# Side-chain substitutions in a minibinder against a hemerythrin-like protein

The target is a hemerythrin-like domain-containing protein from Hyphomicrobiales.

Target sequence: MAAADNVFTVSELARKMERAHERKLEMCALLEDIADSLPERVDALKCLAAASALAPLLRNVHAFEESAVFPVFEVRSTACGRHAGSTQRLKAEHMEDEAFAEELTETLMAIGHGAPISNPEALGFMLRGLFETIRRHVAFEREHILPVVTEAA

Starting minibinder sequence: MTEEEAMRLIIAGYKEIKENYATLLFYQREGAPQEAVDAARAKLEKLRDDLVDRFFAILRELAQ

In silico complex, binder last:
Amino acid sequence: MAAADNVFTVSELARKMERAHERKLEMCALLEDIADSLPERVDALKCLAAASALAPLLRNVHAFEESAVFPVFEVRSTACGRHAGSTQRLKAEHMEDEAFAEELTETLMAIGHGAPISNPEALGFMLRGLFETIRRHVAFEREHILPVVTEAA
Amino acid sequence: MTEEEAMRLIIAGYKEIKENYATLLFYQREGAPQEAVDAARAKLEKLRDDLVDRFFAILRELAQ
């Protein structure tokens, strides 16, 4: 194995992927709760907590997927005569989501420290844009990546 | 622990991540030995892992 990075059994890989997806979806639910609380019912502590965990979560999950999941998918897809071009797109989407998360982190952190919400509609659009994008990426991985990497030998 | 105390622990962990990220960037900019850069990167990765695990453990307890 050229990278020699995959130290997980198929069963362990599947479990870690499913846990990573669950964590992303739980964060999405928290971001949605914040978005639904705009403009007048915003919980400052929830904003601080979400802002603090959001980018670390995405980096953690994306590093795992890029180092352990995508290589297995590419090998198995190649063995089945499929092209692995879709993981390049997924890696680009990871970078975009992390950048988006960093922008939201700054805004949520400021709100959590008492800054007024100058444009609640724009914030709501940003929050919904991020968590819906994350949900779509999880759904894609569950439909197209997870079955390939979890096939029994 | 209370919800507020739990959330403040998460916030404190985030601050530690930011401080250690700044250390990594400083080492890279100043041309620190690769071993020092690698150690700083590994510490940062561990801090992220620990924060995420703590955040979700706390969320699950508060949801009960």

All structures and binding outcomes described here are computed predictions, not measurements.

## Variant 1: E45F

The binder with E45F is predicted to outbind the starting design by a wide margin. Glu45, on the binder's second helix, has no steady contact with the target. Phe45 rests against target Asn60 and Ala63 and forms a backbone hydrogen bond to Asn60. The ring probably helps by covering surface that the glutamate leaves unused. E45F is carried forward.

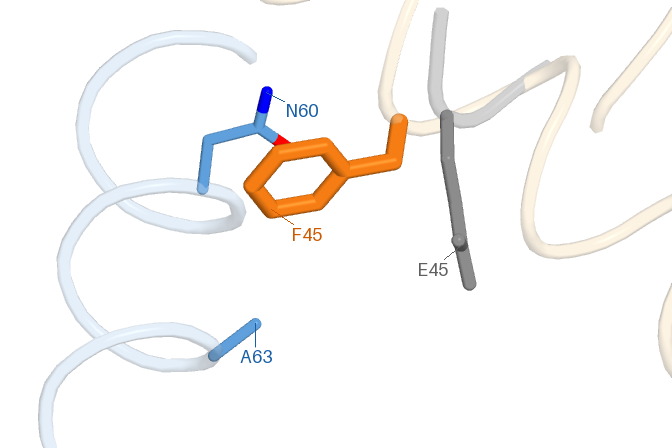
E45F beside target Asn60 and Ala63, with the old side chain gray, the new one orange and target residues blue. Each close-up shows one of several predicted models, with close polar atoms joined by dashes; the text counts only contacts that most of the models share.

## Variant 2: L51H

With L51H, the modelled complex seems more tightly bound than that of the best design so far. Leu51, on the second helix, touches target Pro56. His51 instead lies against target Ser52 and Ala53 and hydrogen-bonds to both the backbone and side chain of Ser52. These bonds may contribute, although contacts also shift elsewhere: binder Asp49 trades a hydrogen bond to target Asn60 for a salt bridge with Arg23. L51H is kept.

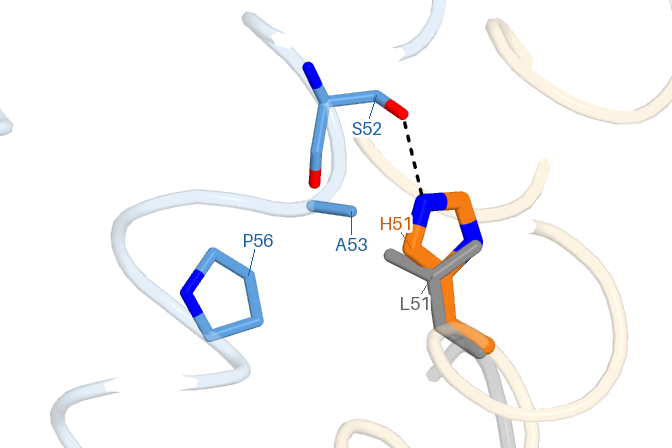
L51H with target Ser52, Ala53 and Pro56.

## Variant 3: R48M

Against the target, the R48M form is predicted to perform far worse than the best design so far. Both side chains at this second-helix position contact target Pro56, Arg59 and Asn60. Methionine even removes a positive charge close to Arg59, so the contacts do not explain the loss. Arg48 stays.

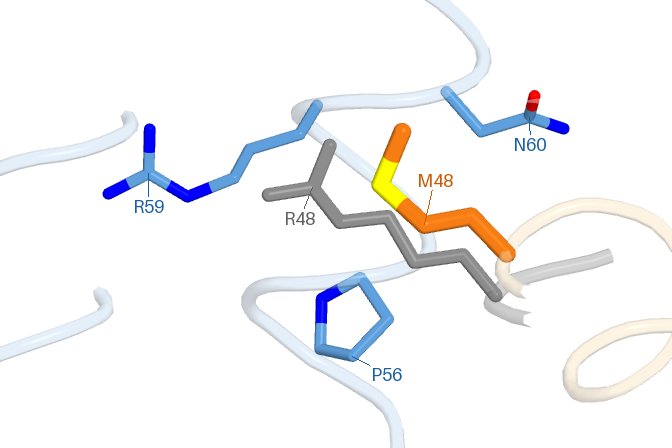
R48M with target Pro56, Arg59 and Asn60.

## Variant 4: Y14P

Benchmarked against the best design so far, Y14P ranks far lower for predicted binding. Tyr14 reaches from the binder's first helix to target Ser52 and Met109, whereas proline reaches only Ser52. Binder Ile11 also loses contact with target Leu48. Proline lacks the amide hydrogen needed for helical hydrogen bonding, so distortion may compound the loss of the ring. Tyr14 is retained.

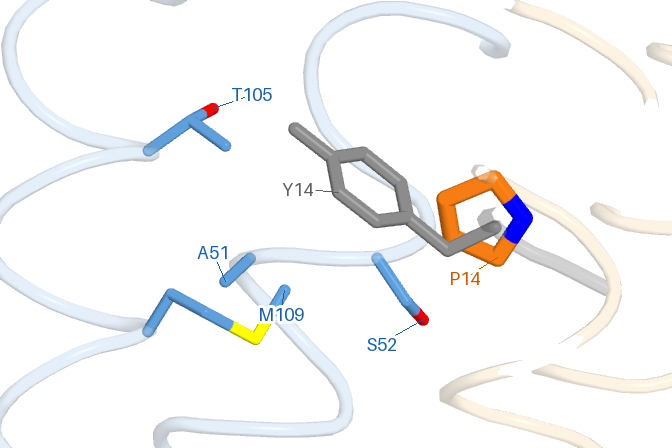
Y14P with target Ala51, Ser52, Thr105 and Met109.

## Variant 5: L62V

The binder with L62V roughly matches the best design so far in predicted binding. Near the end of the second helix, either residue touches target Leu45. Binder Leu59 gains contacts with target Leu45 and Ala49, without evident benefit, and Leu62 stays.

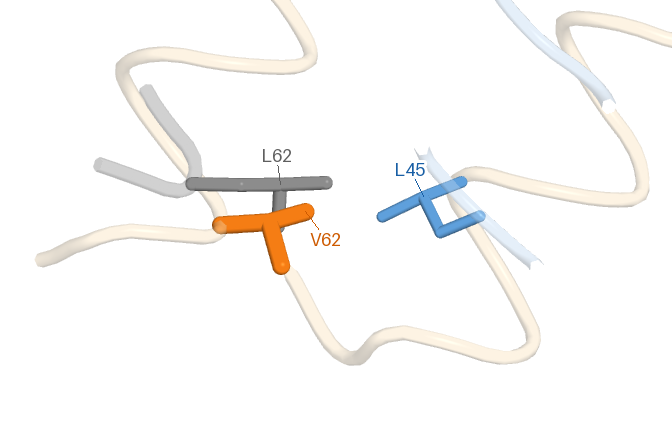
L62V with target Leu45.

## Variant 6: I11V

With I11V, the modelled complex seems about as tightly bound as before. Valine is one carbon smaller but preserves this first-helix position's contact with target Leu48, suggesting that the extra carbon adds little. The substitution is not adopted.

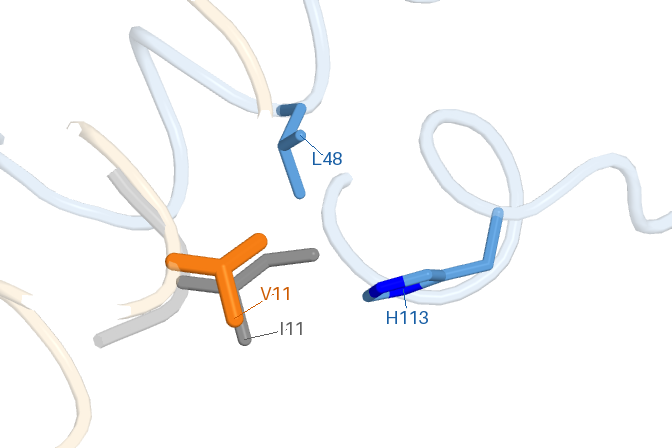
I11V with target Leu48 and His113.

## Variant 7: V52W

The V52W form is predicted to perform far worse than the best design so far. Val52, on the second helix, sits against target Arg23, Pro56 and Leu57. With tryptophan, the binder cannot be placed reliably on the target. The large indole may be hard to accommodate among its present neighbors, but that explanation is tentative. Val52 remains.

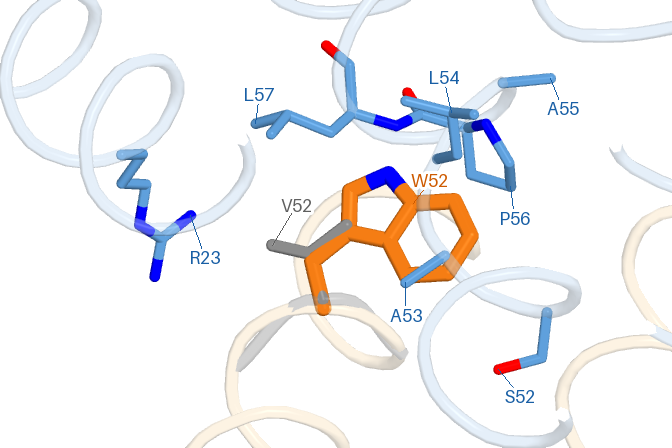
V52W laid onto the earlier design's pose, with target Arg23 and Ser52 through Leu57.

## Variant 8: F56Y

Compared with the best design so far, F56Y ranks lower for predicted binding. Phe56, on the second helix, lies against target Arg23 and Glu26. Tyrosine keeps both contacts and adds a hydrogen bond to the Arg23 backbone, while binder Asp49 exchanges its salt bridge with that arginine for a hydrogen bond to target Asn60. The added bond may not repay the cost of removing water from the hydroxyl. Phe56 stays.

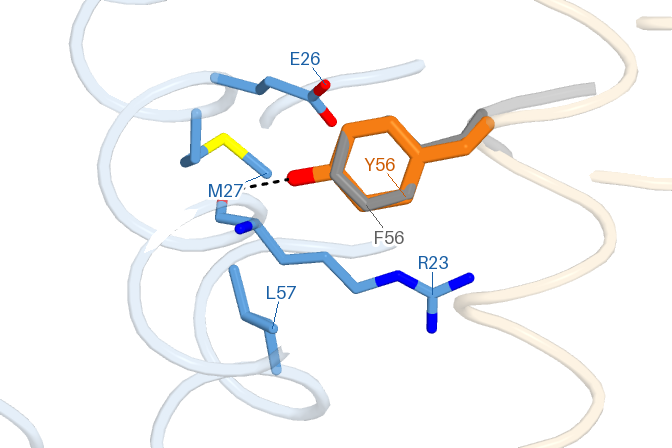
F56Y with target Arg23, Glu26, Met27 and Leu57.

## Variant 9: I11W

The binder with I11W is predicted to underperform the best design so far. Tryptophan gives up isoleucine's contact with target Leu48 and reaches Met109 and His113 instead. An aliphatic side chain seated on Leu48 appears more useful than a large ring directed elsewhere, and Ile11 is retained.

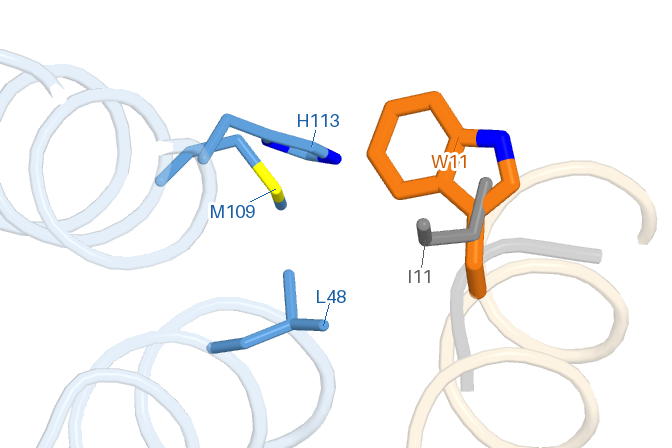
I11W with target Leu48, Met109 and His113.

## Variant 10: F56I

With F56I, the modelled complex seems far more loosely bound. Isoleucine only grazes target Arg23 and Glu26, against which phenylalanine rests. Hydrophobicity alone seems insufficient here: the ring's reach and flat face probably suit the carbon stems of these charged residues. The substitution is dropped.

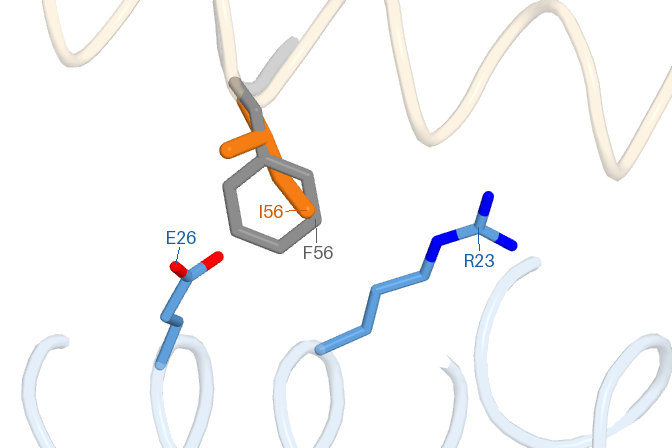
F56I with target Arg23 and Glu26.

## Variant 11: H51Q

Against the target, the H51Q form is expected to perform on a par with the best design so far. Glutamine keeps the hydrogen bond to the backbone of target Ser52, but loses the side-chain bond and histidine's packing against Ser52 and Ala53. The shared backbone bond, which leucine lacks, may therefore be the important feature. His51 stays.

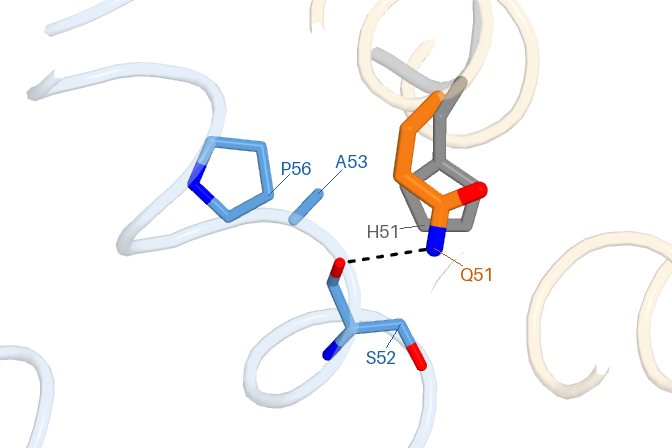
H51Q with target Ser52, Ala53 and Pro56.

## Variant 12: F56E

Benchmarked against the best design so far, F56E ranks far lower for predicted binding. No dependable arrangement of the complex emerges, so the new contacts are unknown. Plausibly, glutamate both forfeits the ring's packing against target Arg23 and Glu26 and repels the latter. Phe56 is retained.

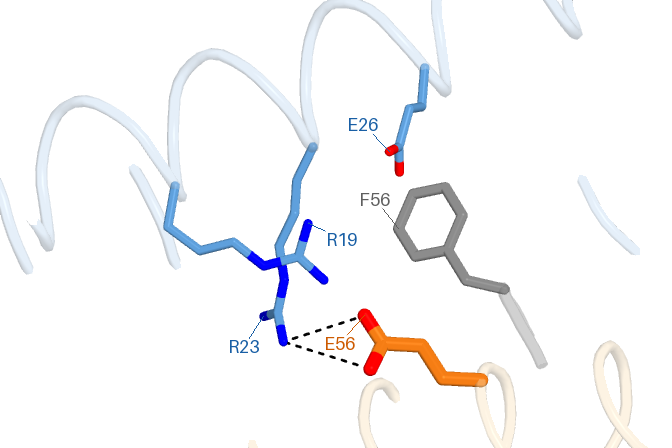
F56E with target Arg19, Arg23 and Glu26.

## Variant 13: Y14Q

The binder with Y14Q falls short of the best design so far in predicted binding. Like proline, glutamine touches target Ser52 but misses Met109, which suggests that tyrosine's reach matters. Glutamine is comfortable in a helix, perhaps explaining why its penalty is smaller than proline's. Tyr14 stays.

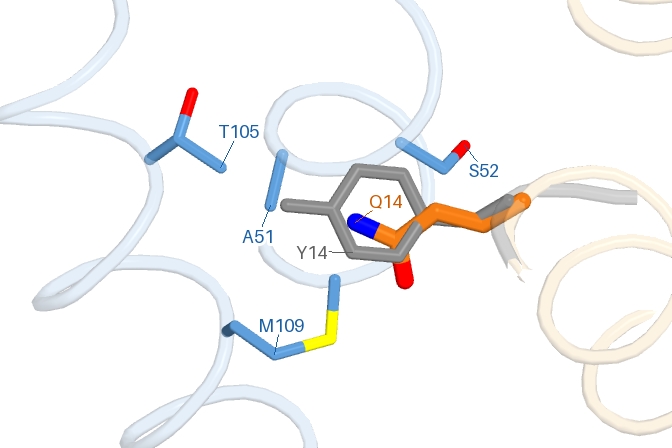
Y14Q with target Ala51, Ser52, Thr105 and Met109.

## Variant 14: F55V

With F55V, the modelled complex seems more tightly bound. Phe55, on the second helix, contacts target Met27, Leu30, Ala49 and Ala53, whereas valine touches only the alanines.

Its neighbors adjust. Binder Phe56 shifts from target Arg23 to Met27, binder Leu59 reaches target Ala49, and binder Asp49 gains a backbone hydrogen bond to target Arg23. The smaller residue probably lets the helix settle more favorably. F55V is carried forward.

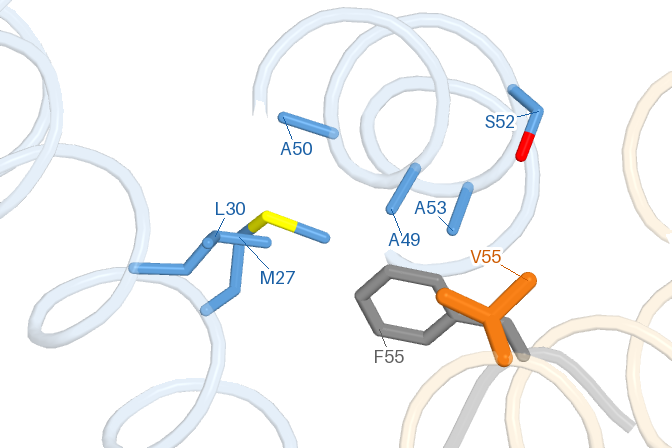
F55V with target Met27, Leu30, Ala49 and Ala53.

## Variant 15: I11L

The I11L form is predicted to perform about as well as the best design so far. Leucine, like isoleucine and valine, contacts target Leu48, so the exact branching seems unimportant. Ile11 remains.

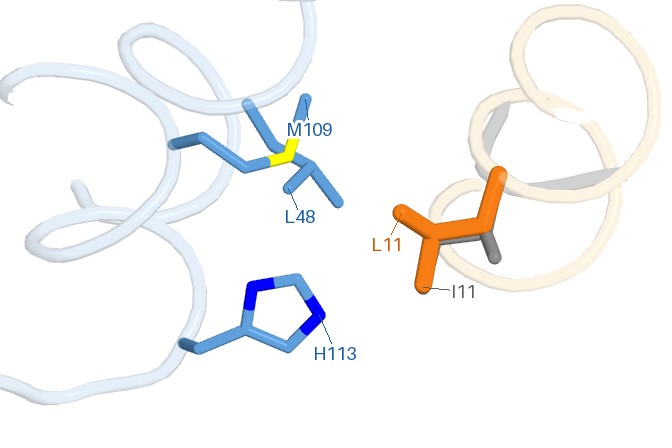
I11L with target Leu48, Met109 and His113.

## Variant 16: V52W

Set against the best design so far, which now contains Val55, V52W ranks about equally for predicted binding. Tryptophan keeps valine's contacts with target Arg23 and Leu57, loses Pro56, and adds Glu26 and Met27.

This binder differs from variant 7 only at position 55. Since Phe55 also contacts target Met27, the two large rings may compete for space, a conflict that Val55 would relieve. Tryptophan is now tolerated but offers no advantage, and Val52 stays.

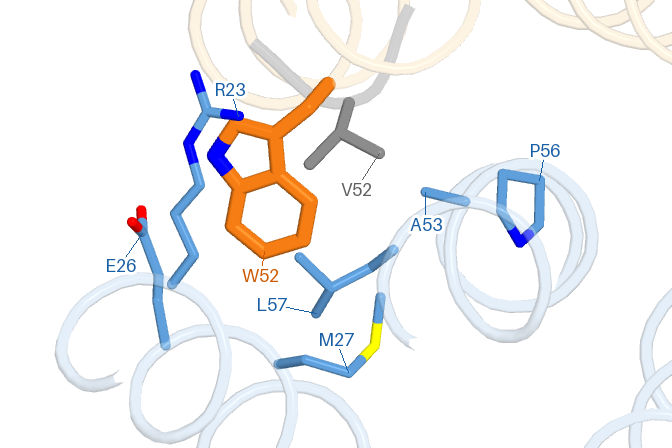
V52W with target Arg23, Glu26, Met27, Pro56 and Leu57.

## Variant 17: D53Y

The binder with D53Y is predicted to roughly match the best design so far. Asp53, on the second helix, forms salt bridges with target Arg19 and Arg23, whereas tyrosine merely brushes Arg23. The bridges may be worth little in water, or new contacts may compensate, as binder Ile11 reaches target His113 and binder Val52 reaches target Ala53. Asp53 is retained.

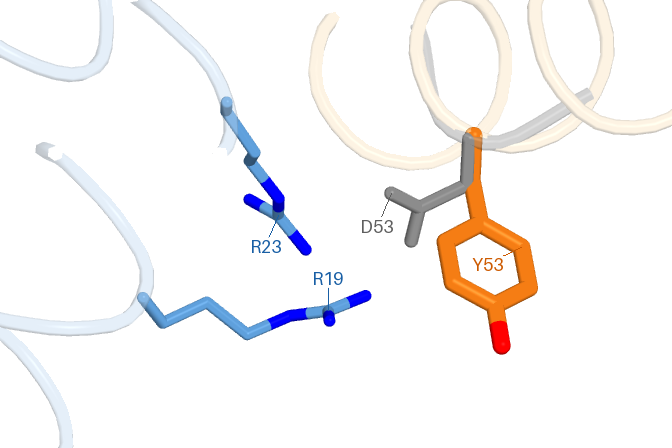
D53Y with target Arg19 and Arg23.

## Variant 18: F45H

With F45H, the modelled complex seems about as tightly bound as before. Histidine preserves the packing and backbone hydrogen bond at target Asn60 and adds another hydrogen bond to it. A ring against Asn60 appears to matter more than the extra polarity. Phe45 stays.

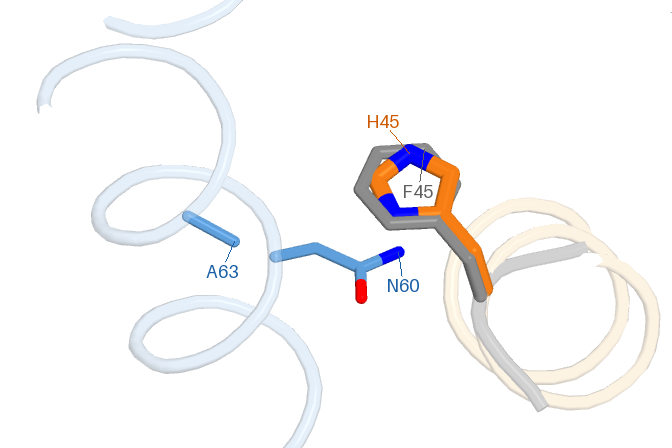
F45H with target Asn60 and Ala63.

## Variant 19: E3V

Against the target, the E3V form is expected to perform on a par with the best design so far. Glu3, early in the first helix, touches target Leu45 and lies near the like-charged Asp43. Valine keeps the contact and removes the charge, so any repulsion is probably minor. The substitution is not adopted.

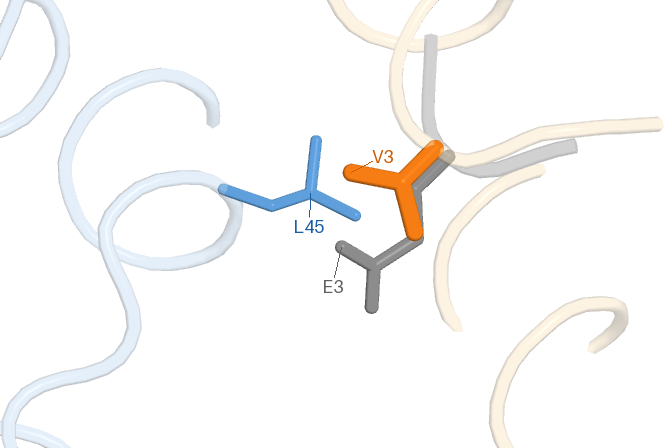
E3V with target Leu45.

## The best design and what the target favors

The best design overall carries E45F, L51H and F55V. It ranks far above the starting design for predicted binding, and its interface is modelled with confidence.

Final sequence: MTEEEAMRLIIAGYKEIKENYATLLFYQREGAPQEAVDAARAKLFKLRDDHVDRVFAILRELAQ

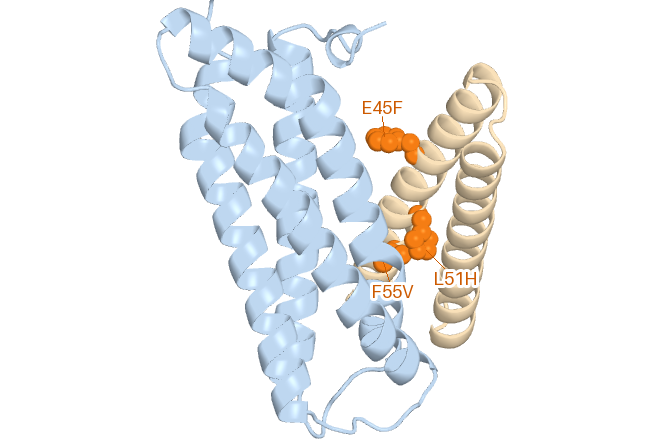
The final complex, with the target pale blue, the binder pale orange and the E45F, L51H and F55V side chains as orange spheres.

The binder's second helix carries most of the interface. There the predictions favor a ring at position 45, phenylalanine or histidine, against target Asn60, and arginine over methionine at 48. Position 51 suits histidine or glutamine, either of which hydrogen-bonds to the backbone of target Ser52. Valine is preferred to phenylalanine at 55, facing target Ala49 and Ala53, and also suffices at 52. Phenylalanine is the best residue tried at 56, where it finally lies against target Glu26, Met27 and Leu30.

On the first helix, the predictions favor Tyr14 spanning target Ser52 and Met109, and an aliphatic residue at 11 against target Leu48. Binder positions 3, 53 and 62 each tolerate the one substitution tried.

The predictions disfavor proline or glutamine at 14, tryptophan at 11, and tyrosine, isoleucine or glutamate at 56. They also disfavor pairing Trp52 with Phe55 in the binder, so side-chain size at these two positions is best chosen together.